Minibinder design against an Ilumatobacter anti-sigma factor antagonist

Target sequence: MDHQSDPSVDDLSVEADGNRLLVRGEIDAHTAPRLGQALEAIDGDVVLDLSETDFVDSSGLRVLVQHHQAFAARNSSMVIADPSSPVERVFELSSLDDFFDIRHS

Starting binder sequence: LKERREEIKKLKEKIYEVAGEVREYEQYRKVVDFLKKKAERLEKRAERELEKAKSYEEIRRILRKLYDRFQKILDFLDMLRDYIRSQ

All structures and binding effects here were predicted by a model, and experiments might show otherwise.

Trial 1. Y83→S, in helix 3 of the binder, scored far below the starting design. The tyrosine had lain against target R62 and hydrogen-bonded to it; with serine, the model could not place the binder reliably. Serine kept a hydroxyl but probably lacked the reach and the broad ring needed to engage the arginine.

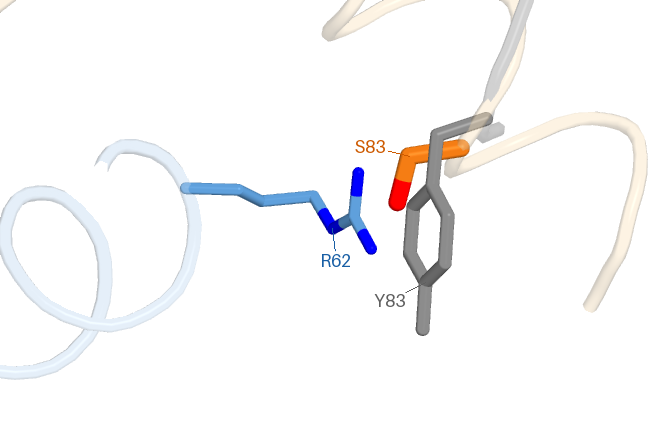
Y83→S near target R62, with the old side chain in gray, the new one in orange and target residues in blue. In every panel, a dashed line is a polar contact in that particular model; the text counts only contacts that most of the models share.

Trial 2. A39→V in helix 2 and K72→V in helix 3 were together predicted to be strongly deleterious. Position 39 had no stable target contact in either form, while position 72 shifted from target L93 to S94. Binder K30 lost its packing against target A72 and F99, as did binder L35 against target S95. Helix 2 may have been displaced, though neither change could be blamed alone.

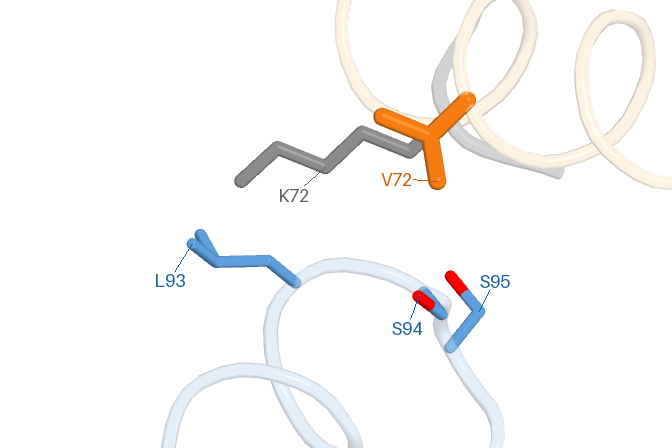
K72→V beside target L93, S94 and S95.

Trial 3. With F34→L in helix 2, the design was much less likely to bind, by the model. The phenylalanine had rested against target D98 and F99, and the variant had no dependable binding arrangement. Leucine is also nonpolar, so the flat shape of the ring may have mattered more than hydrophobicity.

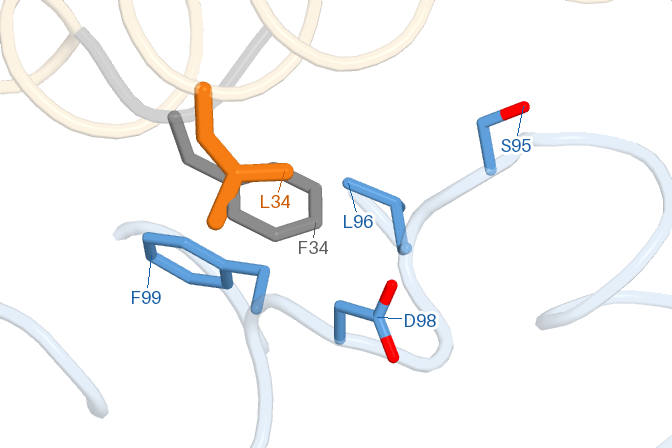
F34→L with target S95, L96, D98 and F99.

Trial 4. The helix 3 pair R69→K and F76→M scored below the starting design. Binder position 69 only grazed target S95 before and after. F76 had covered target L61, V65 and L96, whereas methionine met S94 and L96. Leaving part of that hydrophobic patch uncovered was a plausible cost, although the changes were not separated.

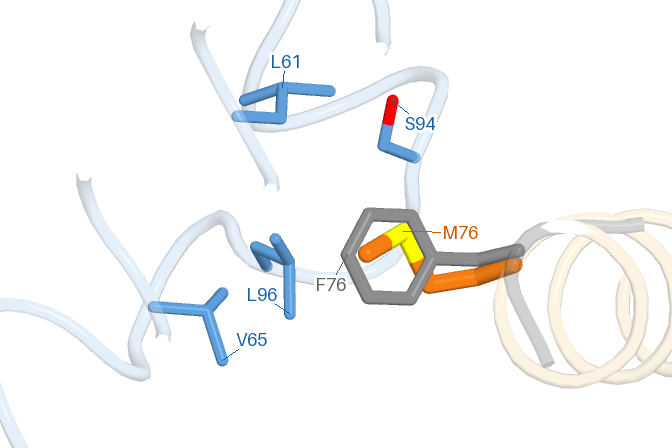
F76→M among target L61, V65, S94 and L96.

Trial 5. R29→M in helix 2, combined with K72→R, was predicted to be neutral, and the starting design remained the current lead. Position 29 stayed at the fringe of target Q69. R72 preserved the packing on target L93 but put its positive charge near target R89, while binder F76 added contact with target S94. These effects may have been small or offsetting.

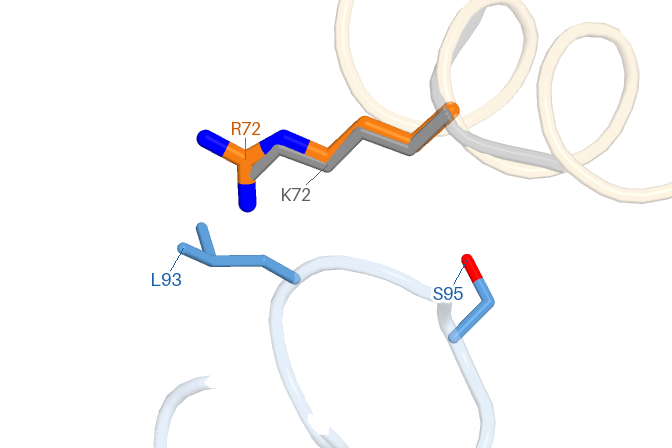
K72→R next to target L93 and S95.

Trial 6. F34→H together with M79→E in helix 3 scored above the starting design, and the pair was carried forward as the current lead. Histidine kept a ring against target D98 and F99 and added hydrogen bonds to D98 and the S95 backbone. Glutamate retained methionine's packing on target S58 and R62, adding a hydrogen bond to the serine and a salt bridge to the arginine. Both thus gave polar partners to polar target groups, and either might have driven the gain.

Elsewhere, binder K38 formed a salt bridge with target D98, and target S95 gained a hydrogen bond from binder R69 and packing from binder I73. Binder Q27 and Y28 lost their packing on target Q66 and R62, respectively, and the binder's K30 backbone lost its hydrogen bond to target Q69.

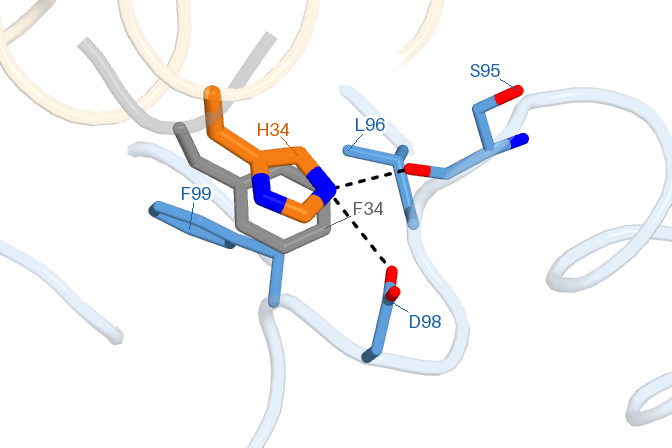
F34→H with target S95, L96, D98 and F99.

Trial 7. L42→M in helix 2 scored level with the current lead and was not kept. Both side chains only brushed target S95. Binder K38 gained packing on target D98, while binder I73 lost it on target S95. A conservative swap at the edge of the interface apparently mattered little.

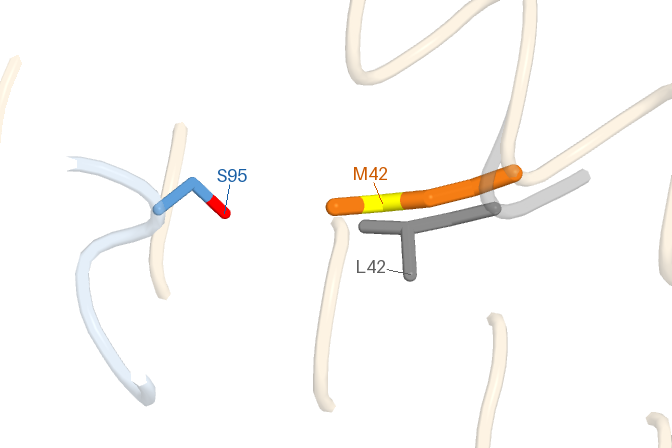
L42→M near target S95.

Trial 8. L35→Y in helix 2 plus F76→A made binding far less likely, by the model. L35 had sat against target S95, and F76 against target L61, R62, V65 and L96; no reliable complex emerged for the variant. Alanine could have left a hollow over the hydrophobic patch, and tyrosine could have crowded the target loop, but their shares were unknown.

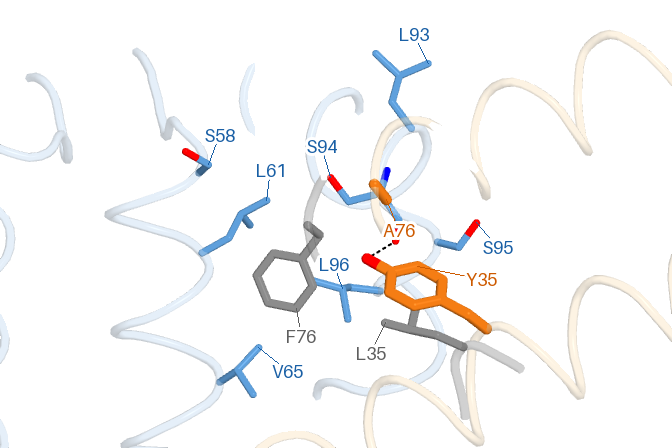
F76→A and L35→Y with target residues including L61, V65, S95 and L96.

Trial 9. Y28→R in helix 2, paired with K72→E, scored far below the current lead. Y28 had packed against and hydrogen-bonded to target Q66, and K72 had leaned on target L93. The variant's placement was too uncertain to read new contacts. Repulsion between the new arginine and nearby target R62 was one possibility, but the charge reversal at 72 could also have contributed.

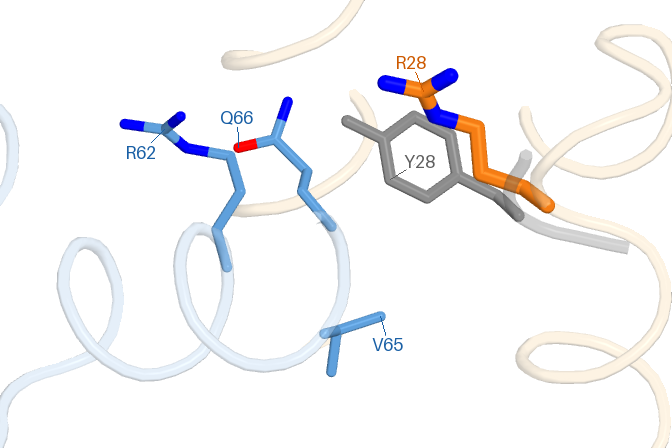
Y28→R, overlaid on the earlier design's pose, with target R62, V65 and Q66.

Trial 10. R64→E in helix 3 was predicted to be neutral, leaving the current lead in place. Neither side chain made lasting contact with the target, which probably explained why reversing the charge was tolerated.

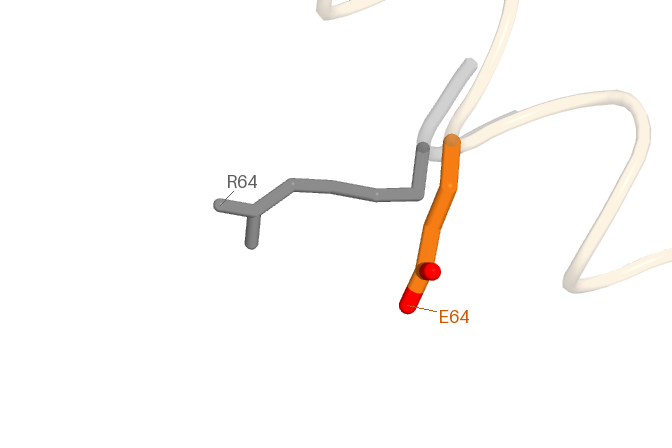
R64→E, with no target residue close enough to draw.

Trial 11. The prediction for F76→N was strongly deleterious. The ring had spanned target L61, R62, V65 and L96, and without it the model found no convincing way to seat the binder. A short polar amide seemed a poor match for this mostly nonpolar surface.

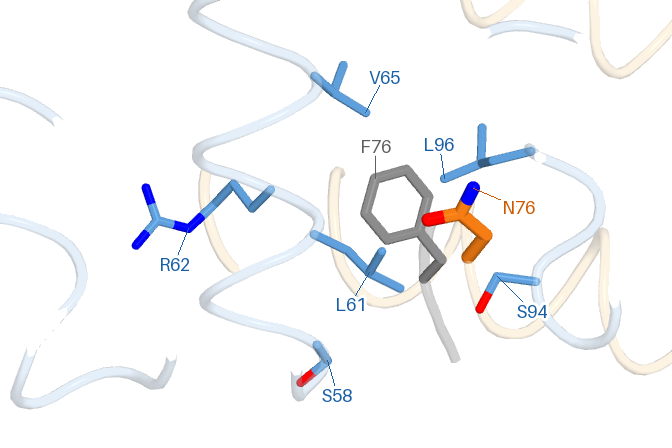
F76→N among target S58, L61, R62, V65, S94 and L96.

Trial 12. F76→Y scored below the current lead. Like methionine earlier, tyrosine touched target S94 and L96 but not L61 or V65. Binder H34 and R69 lost hydrogen bonds to target S95, and binder K38 lost its packing there. New contacts from binder Q27 to target Q66, and from binder K30 to target Q69 and A72, did not compensate. Accommodating the hydroxyl may have tilted the binder away from S95.

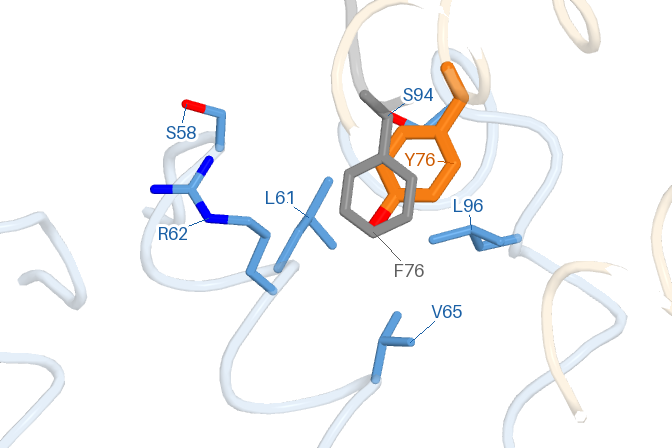
F76→Y among target S58, L61, R62, V65, S94 and L96.

Trial 13. By the model, the helix 2 changes K30→E and H34→I left the design much less likely to bind. K30 had only skimmed target Q69 and F99, whereas H34 had supplied packing and hydrogen bonds along the target loop at S95, D98 and F99. The variant could not be positioned with confidence. Isoleucine has neither a ring nor a polar group, making it the likelier cause, in line with F34→L, though it was not tested alone.

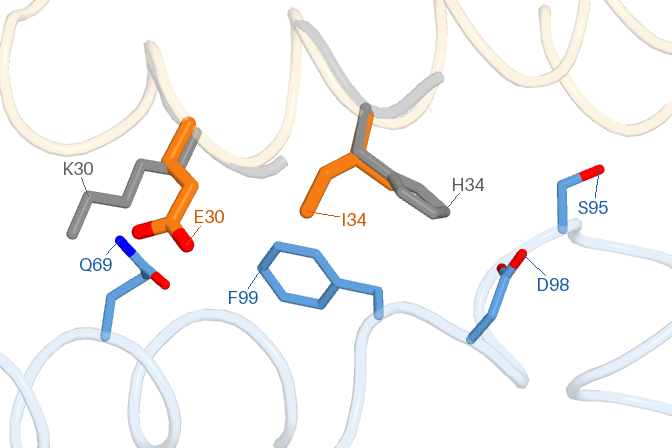
H34→I and K30→E, overlaid on the earlier design's pose, with target Q69, S95, D98 and F99.

Trial 14. Y28→F was predicted to be beneficial and became part of the current lead. Removing the hydroxyl ended this residue's hydrogen bond to target Q66, but the ring now lay against both R62 and Q66. Binder Q27 and Y83 each gained a hydrogen bond to Q66, and Y83 also packed against it. The ring seemed to settle better while its neighbours took over the polar role.

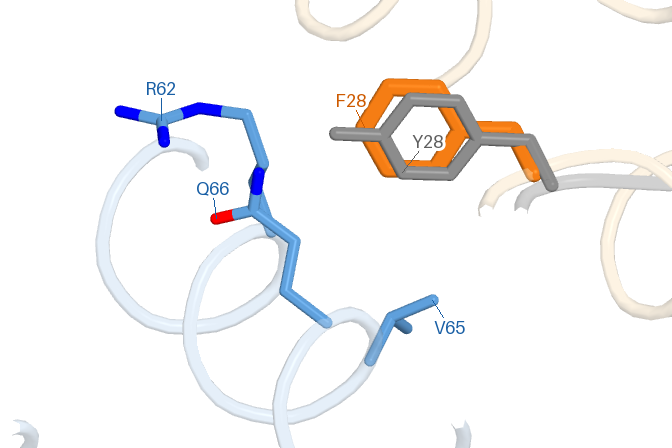
Y28→F beside target R62, V65 and Q66.

Trial 15. R61→E and R69→S, both in the binder's helix 3, scored below the current lead. Position 61 had no persistent target contact either way. R69 had been hydrogen-bonded to target S95 and the backbone of target E92, and serine kept neither bond, presumably being too short. Binder K30 also came away from target Q69.

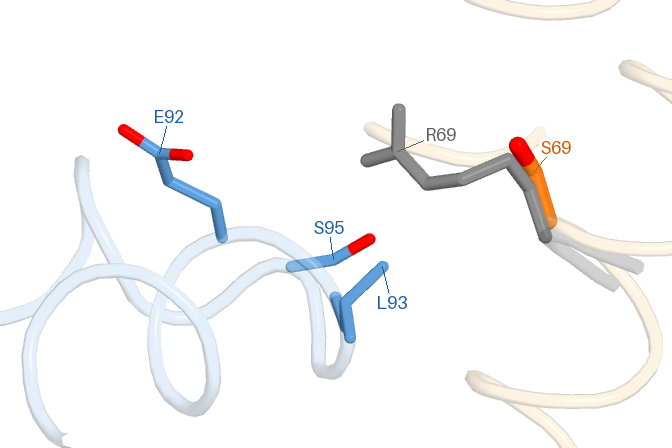
R69→S with target E92, L93 and S95.

Trial 16. R69→S alone was predicted to be deleterious. The hydrogen bonds to target E92 and S95 disappeared again, with no losses elsewhere. This change was therefore enough to account for the preceding result, suggesting that arginine's long reach to these polar groups was useful.

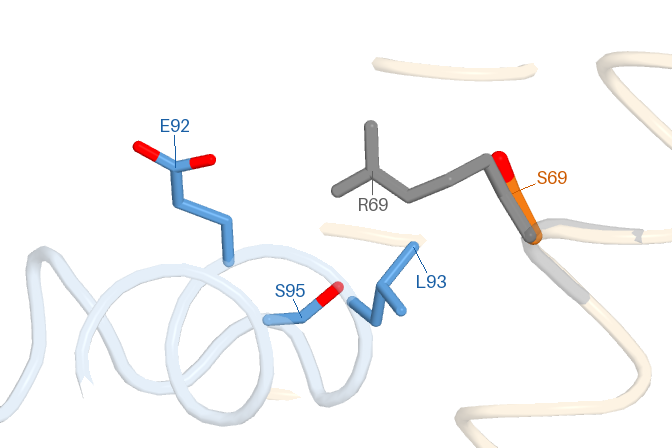
R69→S as a single change, near target E92, L93 and S95.

Trial 17. K30→G and E47→I, both in helix 2, scored about the same as the current lead and were not adopted. Glycine gave up the lysine's packing on target Q69 and made only glancing contact with target F99. Position 47 had no steady partner on the target in either form. The K30 side chain appeared dispensable.

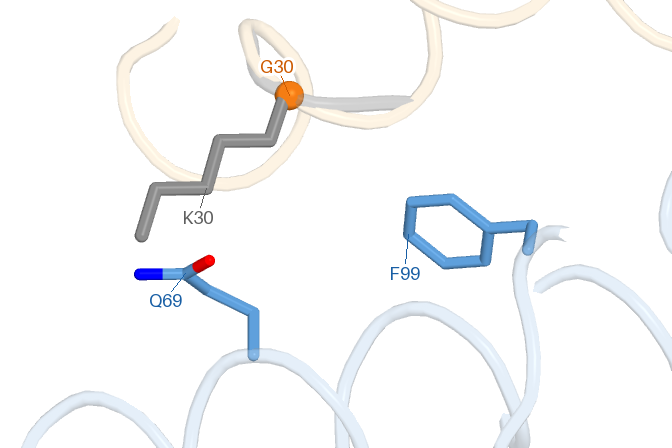
K30→G near target Q69 and F99.

Trial 18. With K72→V, the design was about as likely to bind as the current lead, by the model, and the change was not kept. Valine maintained the packing on target L93 and added S94, so a positive charge seemed unnecessary here. This cast suspicion on A39→V, or on the combination, in trial 2, although the surrounding design had since changed.

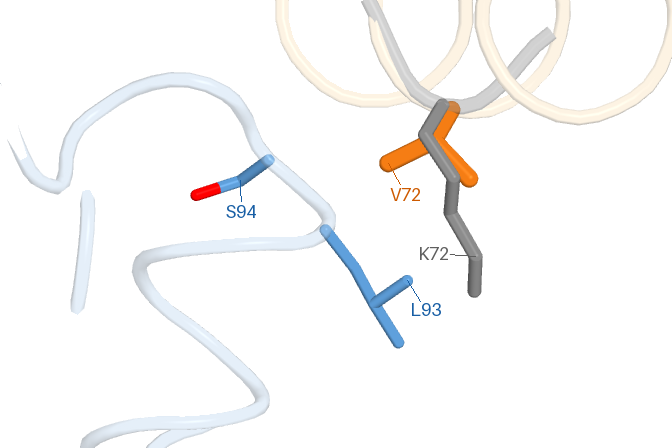
K72→V beside target L93 and S94.

The best design overall carried Y28→F, F34→H and M79→E. It scored far above the start, and its interface was predicted with confidence.

Final binder sequence: LKERREEIKKLKEKIYEVAGEVREYEQFRKVVDHLKKKAERLEKRAERELEKAKSYEEIRRILRKLYDRFQKILDFLDELRDYIRSQ

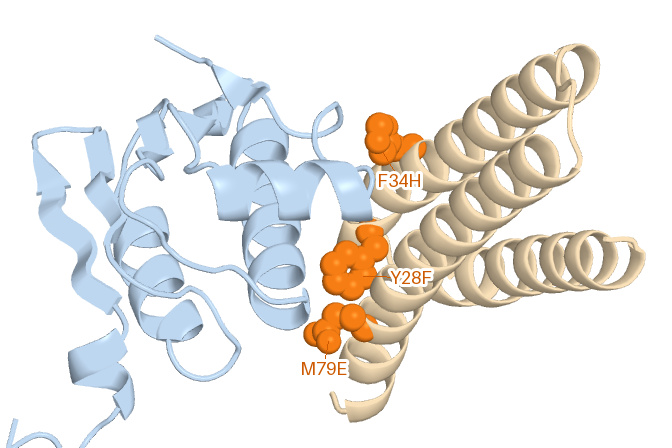
The whole final complex, with the target in pale blue, the binder in pale orange and the side chains that differ from the start as orange spheres.

For this target, the predictions favored a hydrophobic anchor surrounded by polar contacts. At binder position 76, phenylalanine suited the patch of target L61, V65 and L96 better than any alternative tried. Along the target helix bearing S58, R62 and Q66, the preferred binder residues were a plain aromatic ring at 28, tyrosine at 83 and an acidic E79 opposite R62. The target loop around S95 and D98 was best matched by a hydrogen-bonding ring, H34, and a long donor, R69, with binder K38 and R41 forming salt bridges to D98. The benefit of H34 and E79 was seen only as a pair, and K38 and R41 were never varied.

The predictions argued against smaller or more polar residues at binder position 76, aliphatic replacements for the ring at 34, and shortening R69 or Y83 to serine. Binder positions 29, 30, 42, 47, 64 and 72 each tolerated at least one change, but offered no predicted gain.